The target was Immunity protein 27 of a bacterial polymorphic toxin system.

Target sequence: MKLKSEETKLIGNWIFDNEKIITDPVSERINYLIKNYLIKIKTDESGWDILYQDIEDKRYWELIFSQSNLQGGGPPSLLSIDETIAKKKYNILNK

Starting minibinder: GVLIREYENPERGTWEALIKISKEEEELVDEVESLLRSFARNSEEVKVYSEEMPLGDEIVVIFVLIVKDEKLFEKIIEEVKELDN

The two are predicted to dock like this:
Amino acid sequence: MKLKSEETKLIGNWIFDNEKIITDPVSERINYLIKNYLIKIKTDESGWDILYQDIEDKRYWELIFSQSNLQGGGPPSLLSIDETIAKKKYNILNK
Amino acid sequence: GVLIREYENPERGTWEALIKISKEEEELVDEVESLLRSFARNSEEVKVYSEEMPLGDEIVVIFVLIVKDEKLFEKIIEEVKELDN
């Protein structure tokens, strides 16, 4: 259930069925991790991307909604992100 | 508030959007859902899908809007934005 050291990305999928979005097992694991394990740090300027941190190994992860899905709009993806890049993208000191 | 992310899907030949609203804004969620579902009922070119999604300490409602016609898509997006003031 925890993130393994060799994992660097979790790519969720959505299936559109009868007015509902059906989440795949990876999307469900992402939802579990962001709710129960990862620490929310900050949301980006757009309001869409969210930075989290793993409490055990201190790696940064960002939640994004990818736009490359053949079924339409991007399901959530959880991507490991370098600390320096994370601080630039999300670390807007006066905002 | 309503957050909207628009994109074109060349593989489906459609205009698409993600529309995100906090579940705490129950009236706004209901108004947007009613609007989107009305368009979907009135045109086969409009598809609407939705789900509640936990994003850590908050729950959001995400609508996925898929429309074949660009002008109709633009009209729907404009009307959604008007509901958010």

Every structure and every change in binding described here was predicted by computation, not measured.

## Variant 1: Y7→S + V64→S

The binder's Y7 lay against the target's G72 and G73, hydrogen-bonding to the G73 backbone, while its V64 touched target W14 and F16. Introducing both serines gave a decline in predicted binding.

S7 traded the glycines for a hydrogen bond to target Q67, and S64 kept only F16. Both substitutions removed nonpolar surface, which probably cost more than the new bond returned.

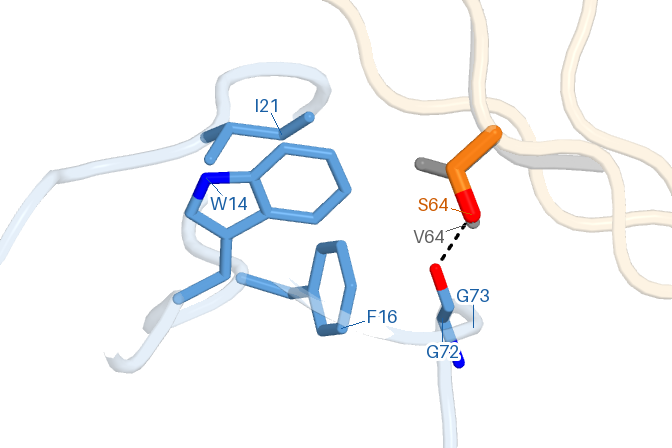
V64→S near target W14, F16 and I21, with the old side chain gray, the new one orange and target residues blue. Dashes in these pictures mark polar contacts in a single prediction; only those that persist from model to model count as bonds in the text.

## Variant 2: L3→I + Y49→F

On the binder, L3 touched target G47 and W48, and Y49 rested against target F16, E19 and K20. Set against the starting design, this variant was indistinguishable in predicted binding.

I3 kept only W48, while F49 retained the tyrosine's partners and added I21. The hydroxyl at 49 therefore seemed dispensable. Neither substitution was kept.

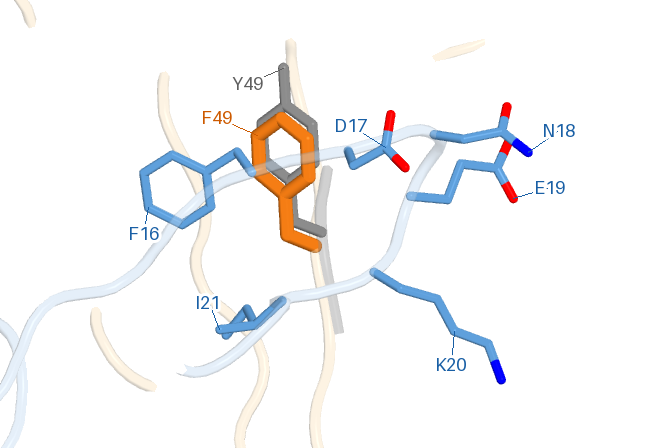
Y49→F beside target F16, E19, K20 and I21.

## Variant 3: Y7→W + E51→R

Binder Y7 sat on the target's G72–G73 loop, and binder E51 touched target I21. After these substitutions, the binder was predicted to bind tighter, and this became the best design so far.

W7 stayed on the glycines, though without the hydrogen bond. R51 kept I21 and reached target T23, hydrogen-bonding to it. A broad indole suits the exposed backbone of glycines, and arginine has more reach than glutamate, so either could have helped.

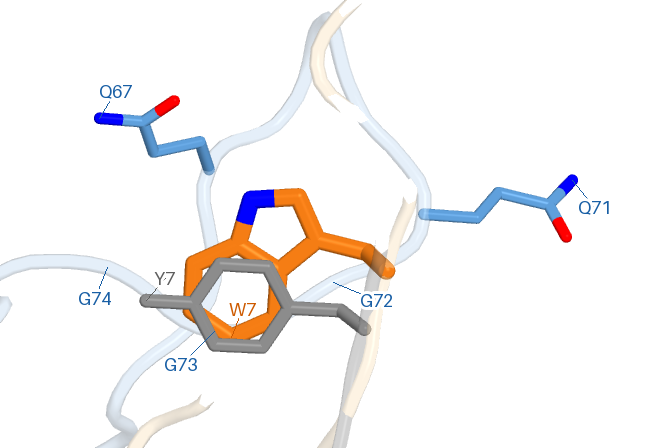
Y7→W beside target Q67, G72 and G73.

## Variant 4: R5→K + L18→N

The binder's R5 leaned on target W48, formed a salt bridge with D49 and hydrogen-bonded to the F65 backbone. Binder L18 sat among target W14, W48 and F65. Introducing the pair improved predicted binding, and both were carried forward.

K5 did everything the arginine had done. N18 stayed against both tryptophans and hydrogen-bonded to the target's G74 backbone, while binder W7 moved toward target S66, Q67 and G74. A small amide may suit this spot, where aromatic rings border exposed backbone, although its effect was not isolated.

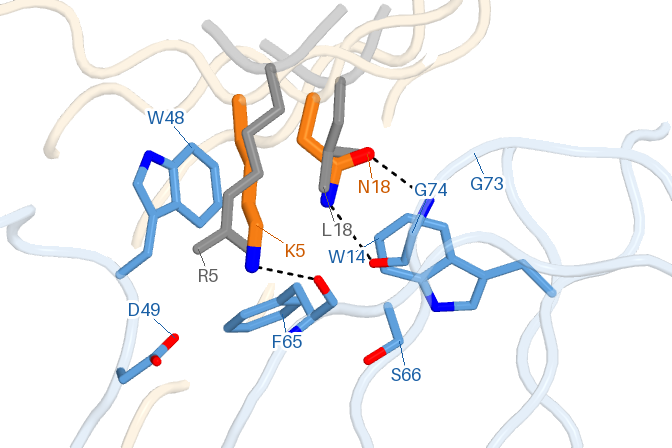
L18→N and R5→K among target W14, W48, D49, F65 and G74.

## Variant 5: Y49→E + M53→L

Binder Y49 now touched target F16, N18 and E19, and binder M53 touched target F65 and P76. Compared with the best design so far, the variant was far inferior in predicted binding.

E49 touched only I21, L53 lost P76, and binder R37 lost its salt bridge to target E19. Replacing a ring with a carboxylate near the acidic E19 plausibly disturbed this whole edge.

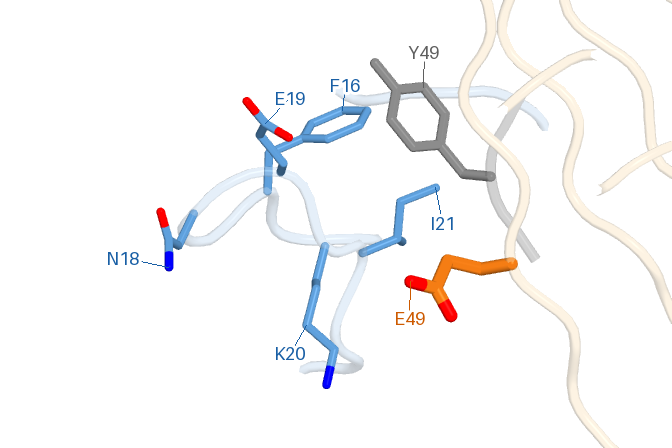
Y49→E near target F16, E19 and I21.

## Variant 6: R12→Q + V64→W

The binder's R12 hydrogen-bonded to the target's S68 backbone, and its V64 nestled among target W14, F16, I21 and G73. With both replaced, the binder was expected to bind much more loosely.

Q12 made no lasting contact. W64 left F16 and I21, lying instead against W14, G72 and G73. The indole was probably too large for the space valine had filled.

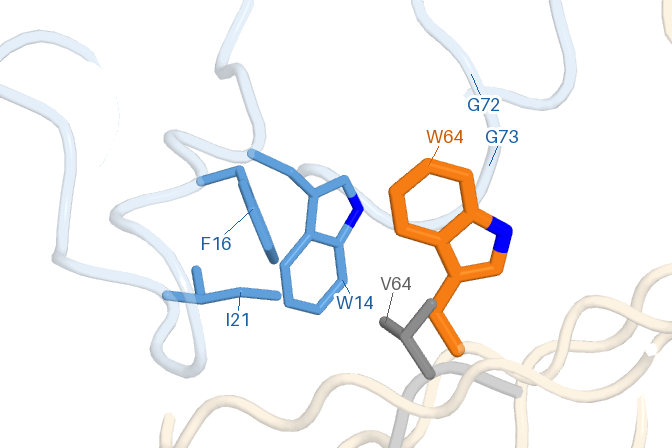
V64→W among target W14, F16, I21, G72 and G73.

## Variant 7: E8→A + R51→P

Binder E8 made a backbone hydrogen bond to target Q67. Binder R51 touched target I21, hydrogen-bonded to T23 and by now formed a salt bridge with E28. Introducing alanine and proline brought a steep decline in predicted binding.

A8 had no steady partner, and P51 touched W14 and I21 but neither T23 nor E28. Proline also fits poorly in a strand, and here it directly followed binder S50, whose backbone paired with the target's.

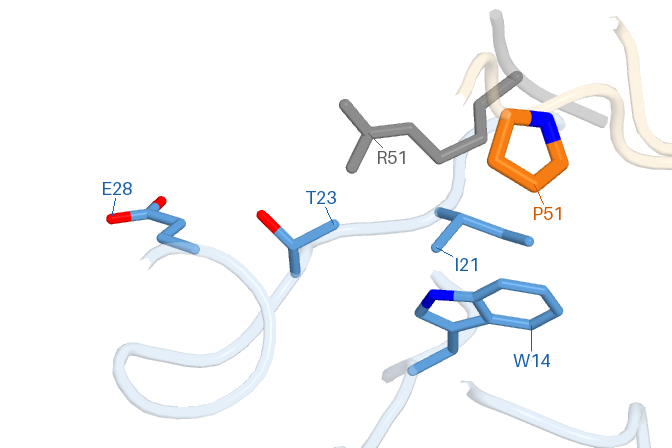
R51→P near target W14, I21, T23 and E28.

## Variant 8: R37→I + R51→F

The binder's helical R37 held target E19 through a salt bridge and a hydrogen bond to its backbone, while binder R51 reached target I21, T23 and E28. Against the best design so far, this variant's computed binding was much weaker.

I37 lost touch with the target, F51 settled against W14 and I21, and the binder shifted its position. Hydrophobic side chains evidently could not stand in for both arginines, each of which had paired with a glutamate.

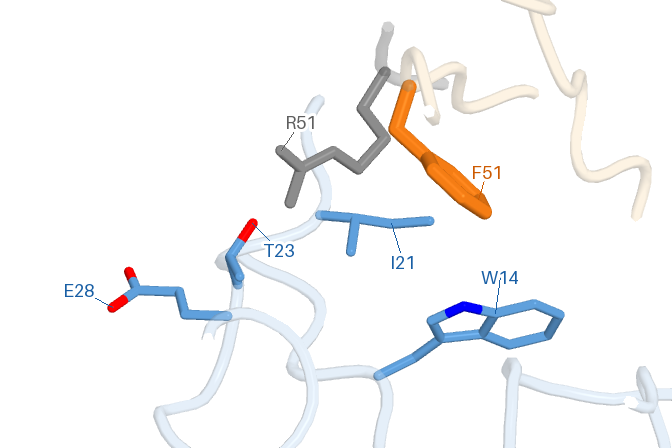
R51→F near target W14, I21, T23 and E28.

## Variant 9: R12→S + Y49→M

Binder R12 bonded to the target's S68 backbone, and binder Y49 covered target F16, N18 and E19. After the substitutions, the binder was predicted to hold far more loosely.

S12 only grazed target Q71, and M49 kept F16 and E19 but lost N18. Since phenylalanine had been tolerated at 49, a flat ring may matter there more than hydrophobicity alone.

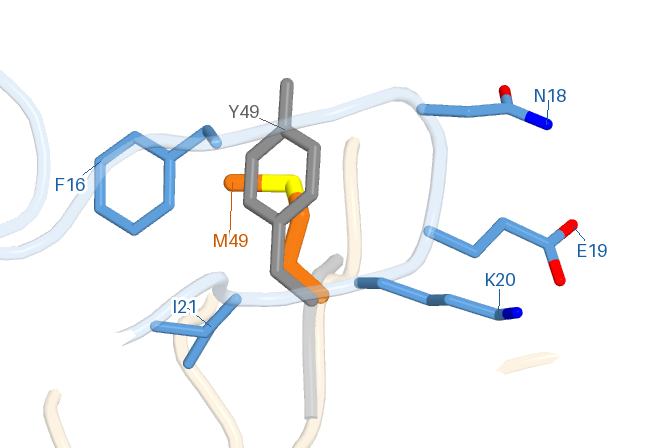
Y49→M beside target F16, N18 and E19.

## Variant 10: K5→R + R51→L

Binder K5 engaged target W48, D49 and the F65 backbone, and binder R51 engaged target I21, T23 and E28. Introducing this pair lowered predicted binding.

The restored R5 kept W48 and the backbone bond, but this time missed D49. L51, like proline and phenylalanine before it, touched only W14 and I21. The loss of polar partners at both positions was the likely cost.

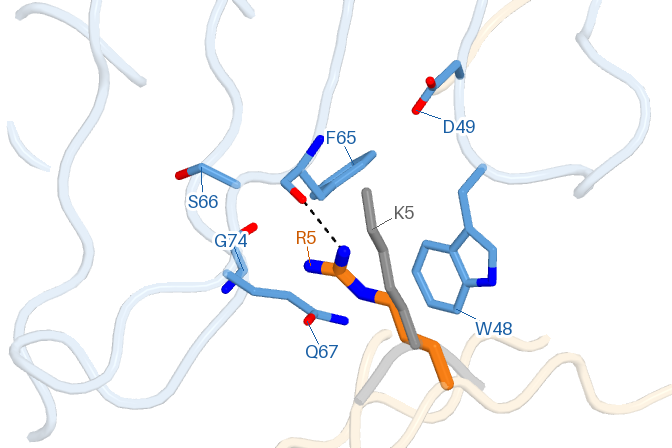
K5→R near target W48, D49 and F65.

## Variant 11: K5→Y + N18→Q

The binder's K5 linked target D49 and the F65 backbone, while its N18 sat against target W14 and W48 and bonded to the G74 backbone. Set against the best design so far, the variant was predicted to be far inferior.

Y5 touched W48 and S66 but lost the lysine's polar bonds. Q18 kept both tryptophans and the G74 bond, yet binder W7 slid from target S66, Q67 and G74 onto G72. The missing charge, or crowding by larger side chains, could have been responsible.

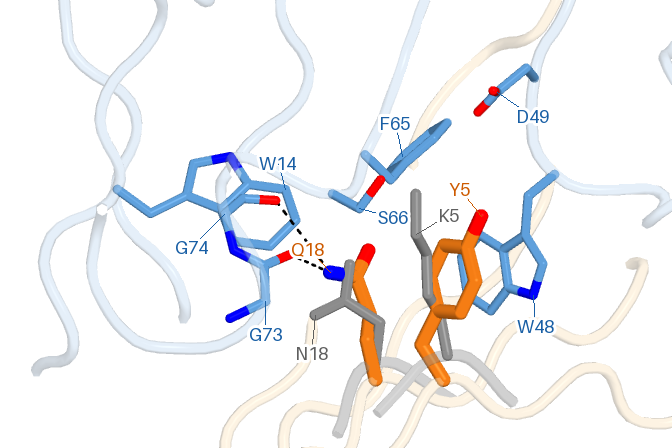
N18→Q and K5→Y among target W14, W48, D49, F65 and G74.

## Variant 12: N9→T + I62→M

Binder N9 touched target Q67, and binder I62 touched only target W14. After these substitutions, the binder was expected to bind tighter, making this the best design so far.

T9 hydrogen-bonded to Q67, and M62 spread across target W14, I21, W48 and F65. Long, flexible methionine seemed well matched to this hydrophobic patch, but threonine, which favors strands, may have contributed too.

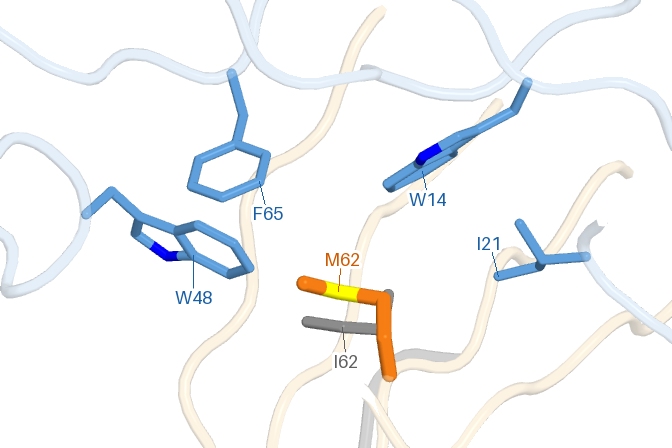
I62→M among target W14, I21, W48 and F65.

## Variant 13: L55→A + V64→Y

Binder L55 rested on target F65, and binder V64 on target W14, F16, I21 and G73. Introducing both substitutions produced a large drop in predicted binding.

A55 merely brushed target I50 and Y52. Y64 gained a hydrogen bond to the G73 backbone but lost I21, and binder E8 and T9 lost their bonds to target Q67. As with tryptophan, a large ring at 64 may have displaced the binder's first strand.

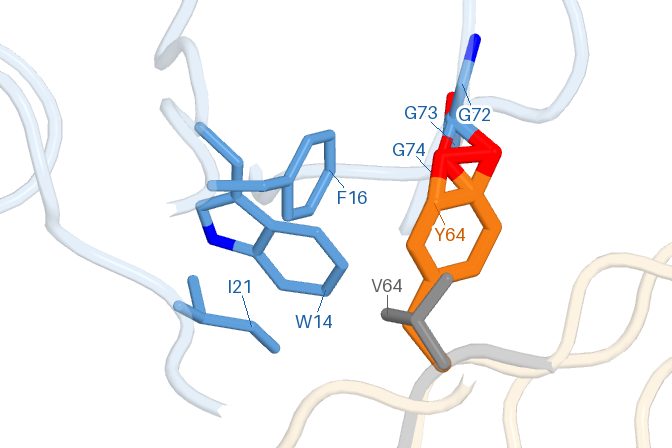
V64→Y among target W14, F16, I21 and G73.

## Variant 14: R12→V + K20→Q

Binder R12 hydrogen-bonded to the target's S68 backbone. Binder K20 did the same with target G47 and leaned on W48. Compared with the best design so far, predicted binding was about the same.

V12 had no steady contact, and Q20 kept only W48, so both hydrogen bonds appeared expendable. This suggested that the losses in variants 6 and 9 owed more to positions 64 and 49 than to 12. Neither substitution was kept.

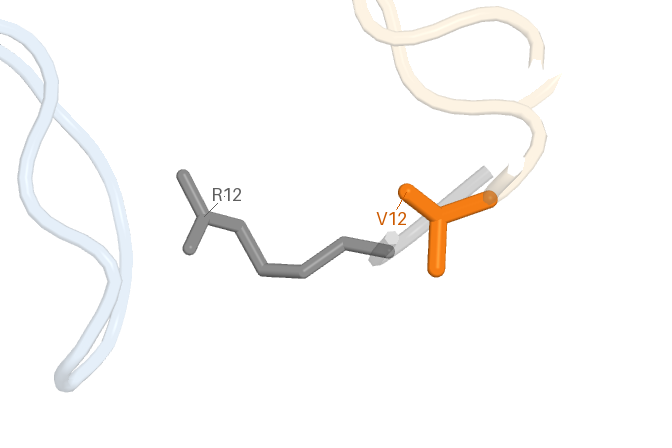
R12→V, with the old binder laid onto the new pose and no target residue close enough to draw.

## Variant 15: K20→M + M62→L

The binder's K20 contacted target G47 and W48, and its M62 spanned target W14, I21, W48 and F65. After the substitutions, modelled binding was much looser.

M20 kept only W48, as the tolerated glutamine had. L62 retained W14 and I21 but no longer reached W48 or F65, making methionine's lost reach the likelier cause.

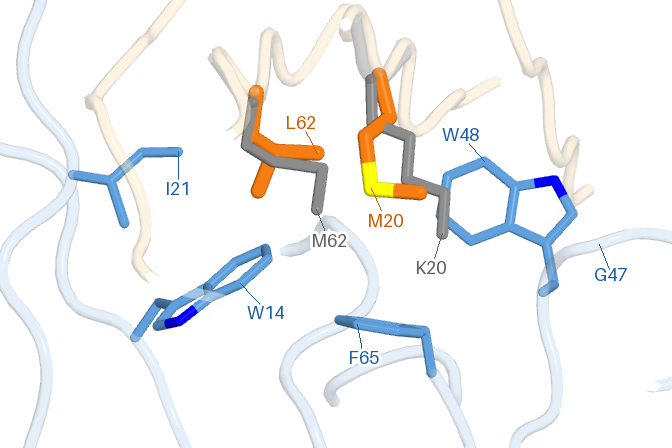
M62→L and K20→M near target W14, I21, G47, W48 and F65.

## Variant 16: N18→R + V64→I

Binder N18 lay against target W14 and W48 and bonded to the G74 backbone, while binder V64 touched target W14, F16, I21 and G73. Introducing the pair caused a sharp decline in predicted binding.

R18 touched W48 and F65 but lost W14 and G74, and binder K5 lost its bond to the F65 backbone. I64 kept most of valine's partners, so the much longer arginine was the more probable source of strain.

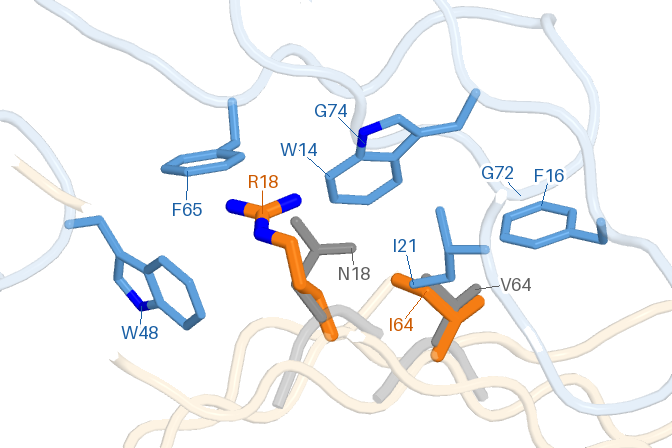
N18→R and V64→I among target W14, F16, I21, W48, F65 and G74.

## What the target wants

The best design overall was variant 12, carrying R5→K + Y7→W + N9→T + L18→N + E51→R + I62→M. It was predicted to bind far better than the starting design, with a confidently modelled interface.

Final sequence: GVLIKEWETPERGTWEANIKISKEEEELVDEVESLLRSFARNSEEVKVYSREMPLGDEIVVMFVLIVKDEKLFEKIIEEVKELDN

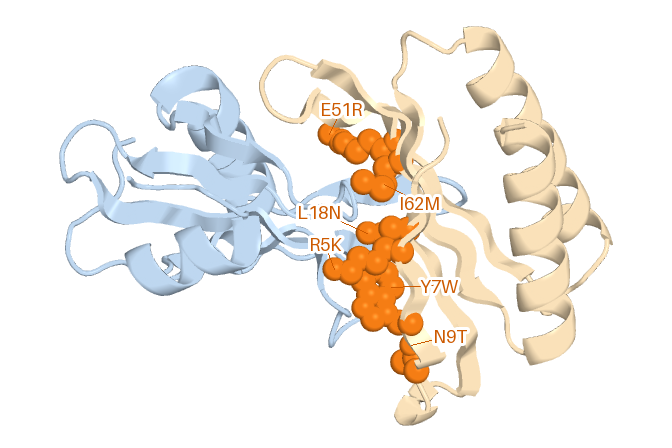
The final complex, with the target pale blue, the binder pale orange and side chains that differ from the start as orange spheres.

Substitutions always came in pairs, so single-position preferences remain inferences. At the center, the predictions favored closely fitted coverage of target W14, F16, I21, W48 and F65: a flexible methionine at binder position 62, a compact valine at 64, and a small amide at 18 that also bonded to the target's G74 backbone.

On one flank, they favored lysine at binder position 5 for target D49 and the F65 backbone, tryptophan at 7 against the target's loop, and threonine at 9 for target Q67. On the other, where binder S50 paired backbones with target E19 and I21, they favored an aromatic ring at 49, arginine at 51 reaching target T23 and, more tentatively, arginine at 37 for E19. Binder positions 3, 12 and 20 tolerated some change.

The predictions argued against serine or anything larger than valine at 64, long side chains at 18, leucine at 62, losing the ring at 49, and replacing the positive charges at 5 and 51 with aromatic or nonpolar residues.